A helical minibinder against the toxin RelE

The surface covered by this binder was formed mainly by a helix near the target's amino terminus and by helices and loops toward its carboxyl end. It belonged to the addiction module toxin RelE from Methylobacteriaceae, and it mixed aromatic and aliphatic side chains with charges of both signs.

Target sequence: MRIYATSAFARLAGKEGVSDADLIDAVERAERGQIDGPIGKLLIKQRIARPAQGRARGFRAILAHKVGEVVVFLYLFPKSARANLTGPERAAYQDYAETLTRHTEADFARLVAERGWRQIG

Starting binder, 67 residues: SERERIEAKRAKRGMKFFRDAALDAVKRGDDEEVEDYLKQFYDFSFFYPGGDEKYAKLKAEVDKLRQ

The predicted pose of the binder on its target:
């Protein structure tokens, strides 16, 4: 199972203090079919649980997810965020999910080394 | 190759969306959304030939509008 975050997601996750453990938990739940919901082919909305001392609040995230193979975290909704993507946003993320779920480990390694992407785990 | 053409086409659609979103966020004065949408444009641009140059152009346009 390969888990990545885009540079945009990594920026938001860092800003909000979302840990790698929080992300791994979200992926494990998604692998068991426990998701907030599908939003397109290979594209899901998922809750990220953040059990911190006195500050346990979840975020919602958009993931490219090919079960048993790869997850890419694409977007983290801010706390005061809208609940859903607009139609055009969903189409853009759908295109992204189809591209990314076909990438090799070498393709992702270049993104991590050169473009600020992160590998989780 | 055909795979690369499809990926570039997909990237171009995402880049157009996030460029328009970033420029709208500038008009609304939402600095955090501007940074978020620029970063998303940047991520999509990796898959588009000449994407770095398009990102630089967008970033310059955004910086000018925010002055």
């Amino acid at each position: 199972m390969r888990i990545y975050a885009t540079s945009a997601f990594a920026r938001l996750a860092g800003k909000e203090g979302v840990s790698d453990a929080d992300l791994i938990d979200a992926v494990e739940r998604a692998e068991r079919g426990q998701i907030d919901g599908p939003i397109g082919k290979l594209l899901i909305k998922q809750r990220i649980a953040r059990p911190a001392q006195g500050r346990a609040r979840g975020f919602r995230a958009i993931l490219a997810h090919k079960v048993g193979e790869v997850v890419v975290f694409l977007y983290l909704f801010p706390k005061s965020a809208r609940a859903n993507l607009t139609g055009p946003e969903r189409a853009a993320y759908q295109d992204y999910a189809e591209t990314l779920t076909r990438h090799t480990e070498a393709d992702f390694a270049r993104l991590v080394a050169e473009r600020g992407w992160r590998q989780i785990g | 190759s055909e795979r690369e053409r499809i990926e570039a086409k997909r990237a171009k659609r995402g880049m157009k969306f996030f460029r328009d979103a970033a420029l709208d966020a500038v008009k609304r004065g939402d600095d955090e959304e501007v940074e978020d949408y620029l970063k998303q444009f940047y991520d999509f641009s990796f898959f588009y030939p000449g994407g770095d140059e398009k990102y630089a152009k967008l970033k310059a346009e955004v910086d000018k509008l925010r002055q």

The binder's first helix lay along the target helix bearing Asp95 and Glu98, while its second reached from target Arg11 across Tyr96 to Arg115. Each step altered the best design so far, called the template. All structures and binding outcomes here were computed, and none was measured.

The first step, Arg3Asp, greatly tightened the predicted grip on the target. Binder Arg3 had only grazed target Arg102 and His103, and the aspartate made no lasting contact. Elsewhere, binder Phe18 reached target Tyr96, and binder Phe47 reached target Leu111 and Trp117. Relief of repulsion near Arg102 may have helped in this setting, but the local contacts did not explain so large a gain. The variant became the template.

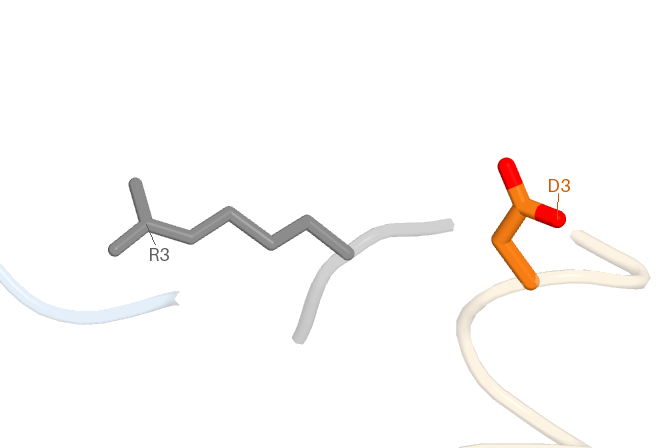
Arg3Asp, with the old binder laid onto the new pose, the old side chain gray and the new one orange; target residues, blue in close-ups, were too distant to be drawn. Here and below, any dashes link polar atoms that lie close in one sampled model; the text follows the consensus of the predictions, so the two can differ.

Relative to the template, Glu32Asp + Gln40Phe + Ser45Ala made a far poorer predicted binder and was dropped. Binder Glu32 had formed salt bridges with target Arg11 and Lys15, Gln40 had hydrogen-bonded to target Tyr93, and Ser45 had brushed target Arg115. The variant could not be placed reliably on the target, and no single substitution could be blamed.

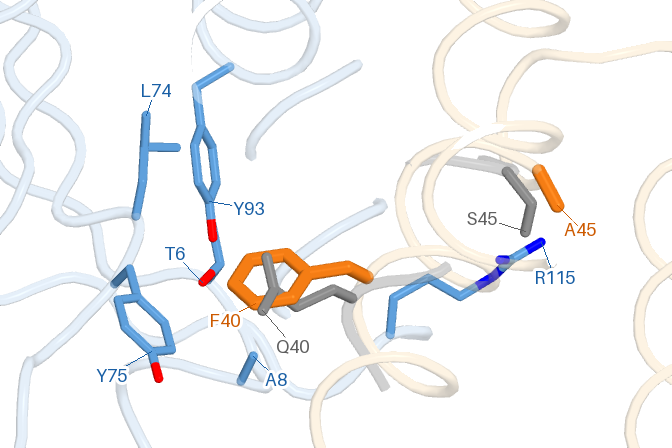
Gln40Phe and Ser45Ala, with target residues including Tyr75, Tyr93 and Arg115.

Phe44Tyr seemed neutral for modelled binding and was not kept. The ring stayed against target Tyr96 and added contact and a hydrogen bond with target Thr99. That bond may only have repaid the cost of removing the hydroxyl from water.

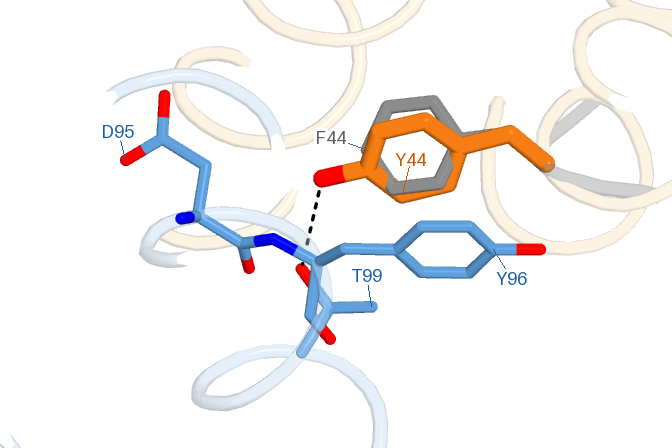
Phe44Tyr, with target Asp95, Tyr96 and Thr99.

Introducing Arg10Leu + Glu32Asp + Tyr42Phe sharply decreased predicted affinity, and the template stood. Each position kept its main target partners: Asp95 and Glu98 for Leu10, Arg11 and Lys15 for Asp32, and Arg115 for Phe42. Removing a positive charge beside the target's carboxylates was a plausible cause, although this step did not isolate it.

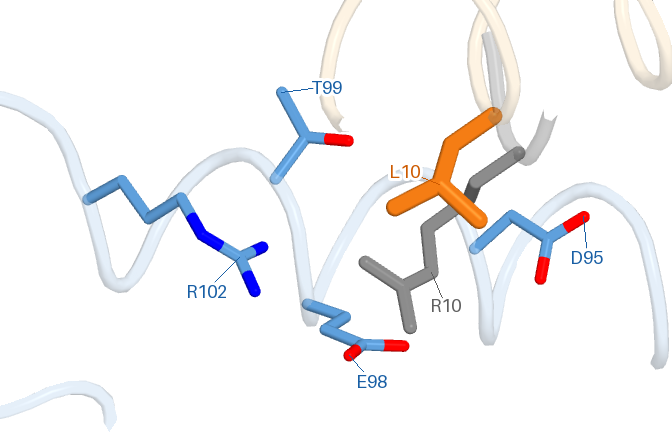
Arg10Leu, with target Asp95, Glu98, Thr99 and Arg102.

With Asp36Trp, computed binding deteriorated markedly, and the substitution was discarded. The aspartate had skimmed the surface, whereas the indole pressed against target Ala8, Phe9, Leu12 and Tyr75. Binder Glu32 meanwhile lost its salt bridge to target Arg11, suggesting that the added bulk disturbed neighboring interactions.

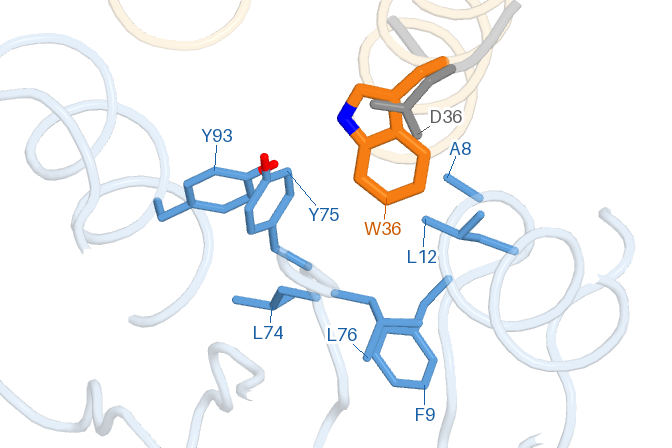
Asp36Trp, with target residues including Ala8, Phe9, Leu12 and Tyr75.

The Arg10Ser variant was predicted to bind much more weakly than the template and was set aside. Serine still touched target Asp95 but no longer reached Glu98, and binder Phe17, Phe18 and Phe47 each lost some packing. This acidic patch appeared to prefer a long, positively charged partner.

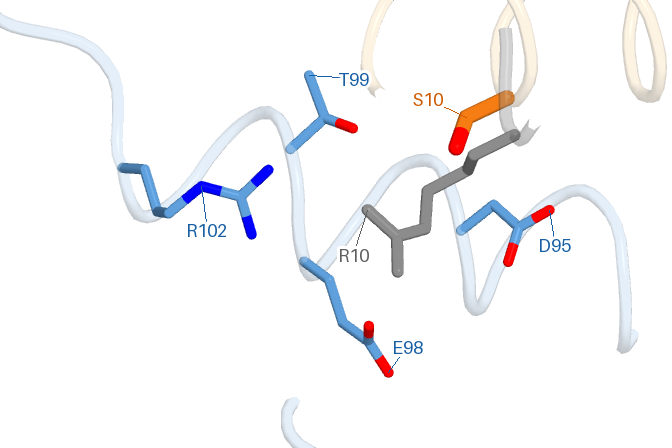
Arg10Ser, with target Asp95, Glu98, Thr99 and Arg102.

Asp43Thr greatly loosened the modelled grip and was not adopted. The aspartate had hydrogen-bonded to the backbone of target Ser7 and Ala8 and to the side chains of target Ser7 and Trp117. Threonine gave up this network for contact with target Tyr96, and the binder shifted. A carboxylate suits the exposed backbone amides at the start of a helix, so the substitution probably removed an anchor.

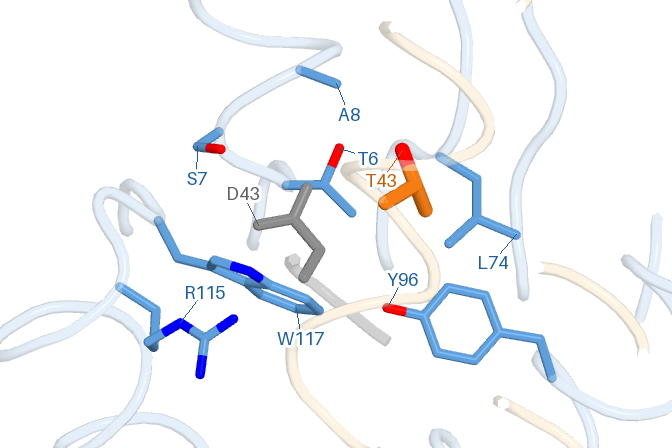
Asp43Thr, with target residues including Ser7, Ala8, Tyr96 and Trp117.

Phe47Tyr made a better predicted binder than the template. Phenylalanine had rested among target Thr99, Leu100, His103, Leu111 and Trp117. Tyrosine lay against target Tyr96, Thr99 and His103 and hydrogen-bonded to the histidine, a polar pairing that may have outweighed the lost hydrophobic contacts. The template now carried Arg3Asp + Phe47Tyr.

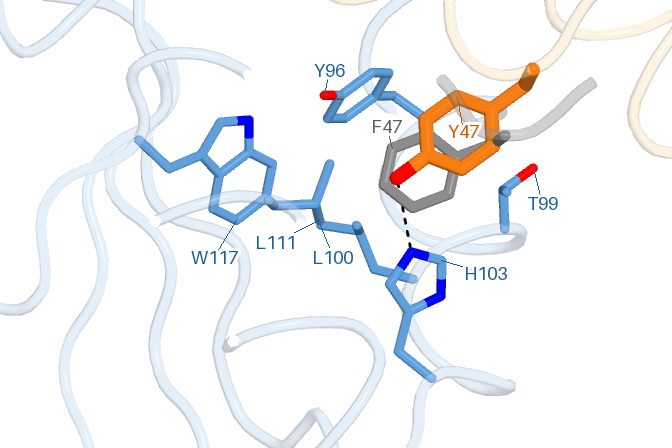
Phe47Tyr, with target residues including Tyr96, Thr99 and His103.

Tyr42Trp appeared to make little difference to predicted binding and was left out. Both residues leaned on target Arg115 and hydrogen-bonded to it through their own backbone. Tryptophan added a bond to the arginine's backbone, without evident benefit.

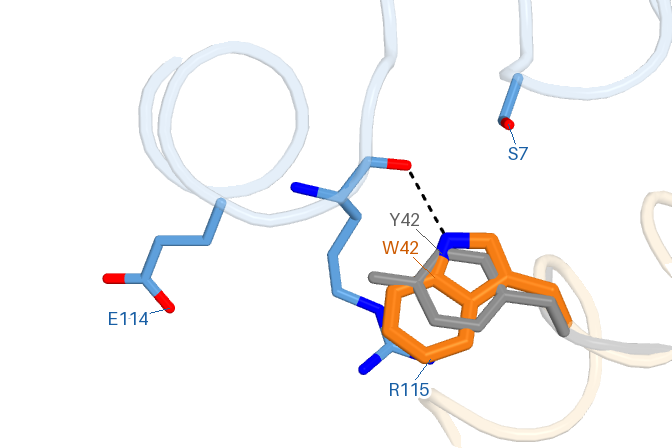
Tyr42Trp, with target Ser7, Glu114 and Arg115.

Introducing Arg10Leu alone steeply decreased computed affinity, so the arginine stayed. Leucine kept contact with target Asp95 but lost Glu98, and binder Asp3 and Glu7 lost their salt bridges to target Arg102. Neither a small polar residue nor a hydrophobic one had replaced arginine, which pointed to its charge and reach.

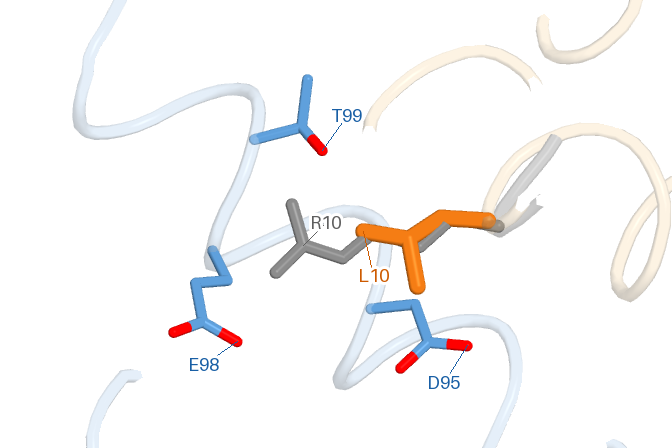
Arg10Leu, with target Asp95, Glu98 and Thr99.

With Asp3Asn + Glu35Leu + Tyr47Ser, predicted binding deteriorated severely, and the template was retained. Binder Asn3 lacked the salt bridge that Asp3 made with target Arg102 in this template, while Leu35 lay against target Arg11 as glutamate had. Binder Ser47 scarcely reached target Thr99 and His103. Losing the tyrosine's ring and hydrogen bond was a likely cause, though the effects were not separated.

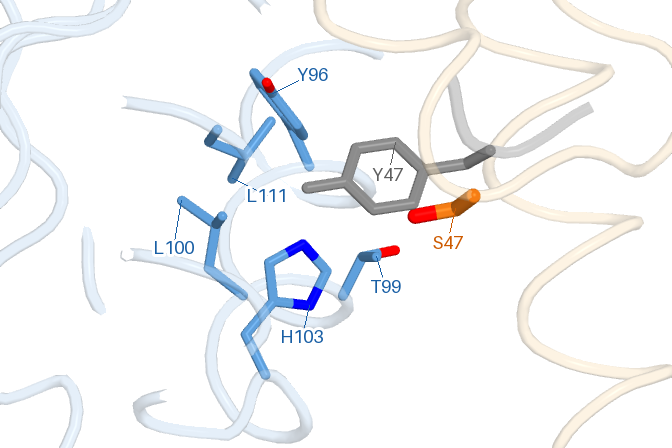
Tyr47Ser, with target residues including Tyr96, Thr99 and His103.

The Asp3Arg + Glu35Leu + Phe46Tyr variant was expected to bind more strongly than the template, and replaced it. The restored Arg3 hydrogen-bonded to the backbone of target Arg102 in place of the salt bridge, and Leu35 kept the contact with target Arg11. Binder Tyr46 stayed on target Leu111 and Arg115 but left Arg110. No substitution could be credited alone, but a negative charge at binder position 3 was evidently dispensable in this combination.

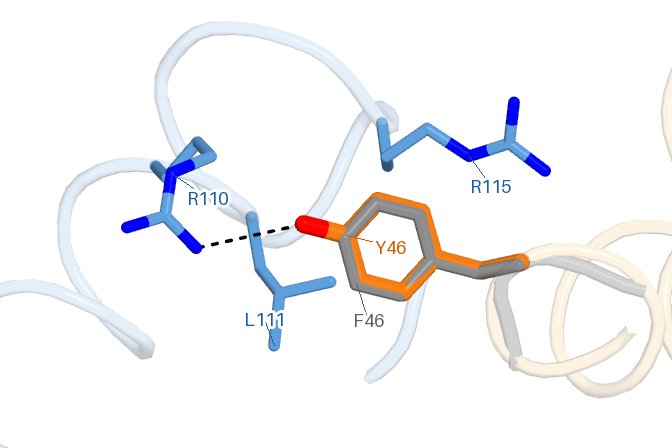
Phe46Tyr, with target Arg110, Leu111 and Arg115.

Phe17Tyr neither tightened nor loosened the predicted grip appreciably, and phenylalanine was retained. Either ring covered target Pro88 and Glu89. The hydroxyl added a hydrogen bond to Glu89, perhaps worth little in competition with water.

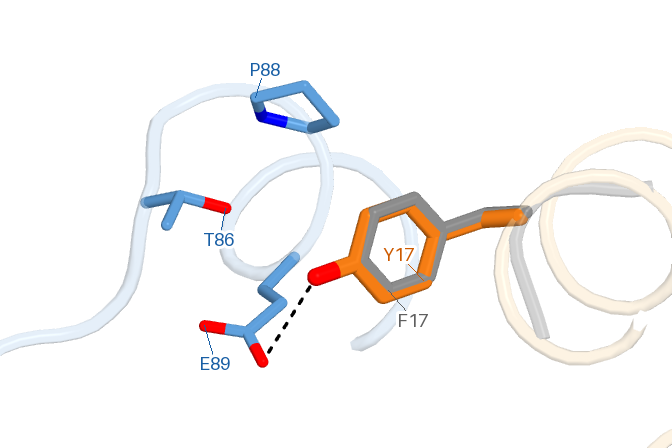
Phe17Tyr, with target Thr86, Pro88 and Glu89.

Tyr42Lys gave a binder modelled as roughly equivalent to the template, and was not carried forward. Lysine largely withdrew from target Arg115. Binder Asp43 lost hydrogen bonds to target Thr6 and Ser7, though not those to the backbone, while binder Lys39 gained one to Ser7. The ring at position 42 thus seemed less important than its contacts suggested.

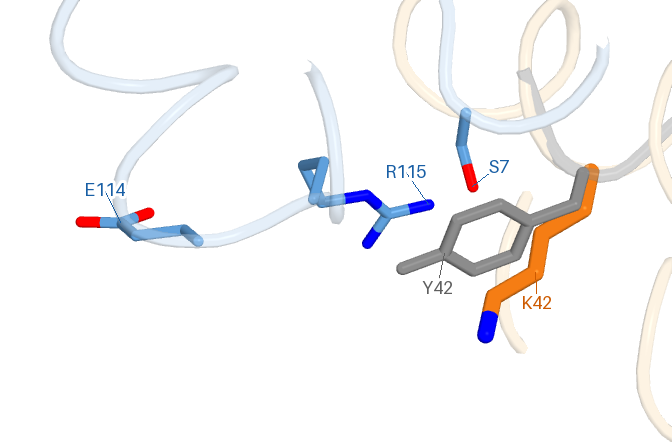
Tyr42Lys, with target Ser7, Glu114 and Arg115.

With Lys57Glu, computed binding persisted essentially unchanged, as did the template. Neither residue at this site on the binder's third helix engaged the target, which probably explained why a charge reversal was tolerated.

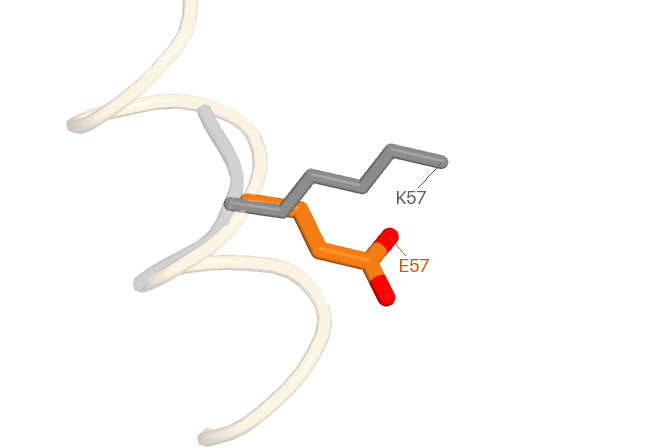
Lys57Glu, with no target residue near enough to be drawn.

The Phe17Leu variant was predicted to bind about as strongly as the template and was not kept. Leucine covered target Pro88 and Glu89 as the ring had, suggesting that this contact did not require aromaticity.

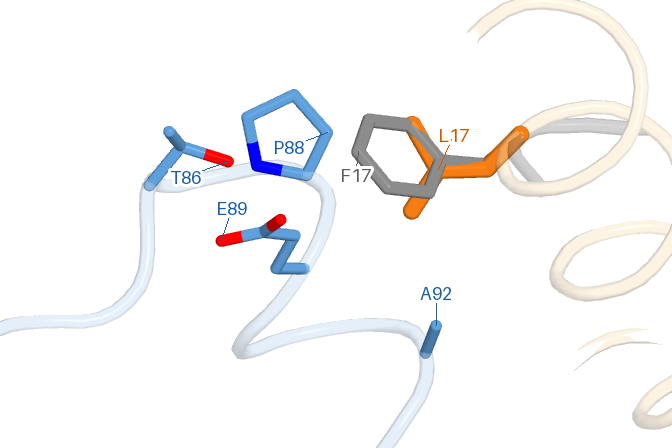
Phe17Leu, with target Thr86, Pro88, Glu89 and Ala92.

The best design overall carried Glu35Leu + Phe46Tyr + Phe47Tyr, with position 3 back at its original arginine. Its interface was modelled with confidence, and it was predicted to bind far better than the starting design.

Final binder: SERERIEAKRAKRGMKFFRDAALDAVKRGDDEEVLDYLKQFYDFSYYYPGGDEKYAKLKAEVDKLRQ

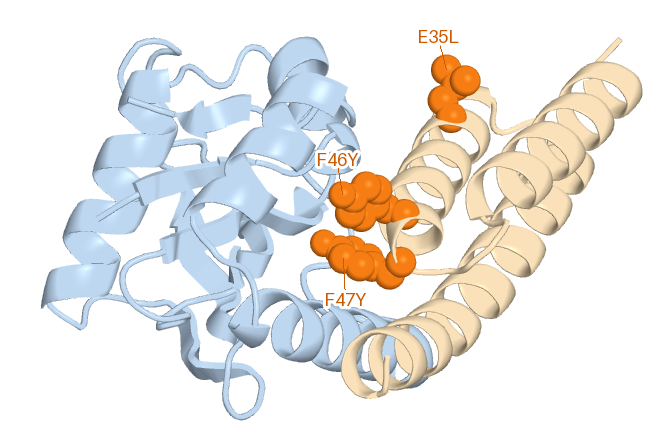
The final complex, with the target pale blue, the binder pale orange and the side chains that differ from the start as orange spheres.

Against this surface, the predictions favored an aspartate at binder position 43 to meet the backbone of target Ser7 and Ala8, and an arginine at position 10 beside target Asp95 and Glu98. At position 47 they favored a tyrosine that could both pack and hydrogen-bond to target His103. The best design also kept an aromatic ring at position 44 against target Tyr96, and a glutamate at position 32 paired with target Arg11 and Lys15. Binder Leu35 and Tyr46 were supported only in combination with Arg3, while positions 17, 42 and 57 tolerated the single substitutions tried.

The predictions disfavored shorter, uncharged residues at binder position 10, threonine at 43 and a bulky tryptophan at 36. Serine at 47 and phenylalanine at 40 were suspect, though each was tried only alongside other substitutions. Added hydrogen bonds or hydrophobic contacts did not by themselves ensure stronger predicted binding.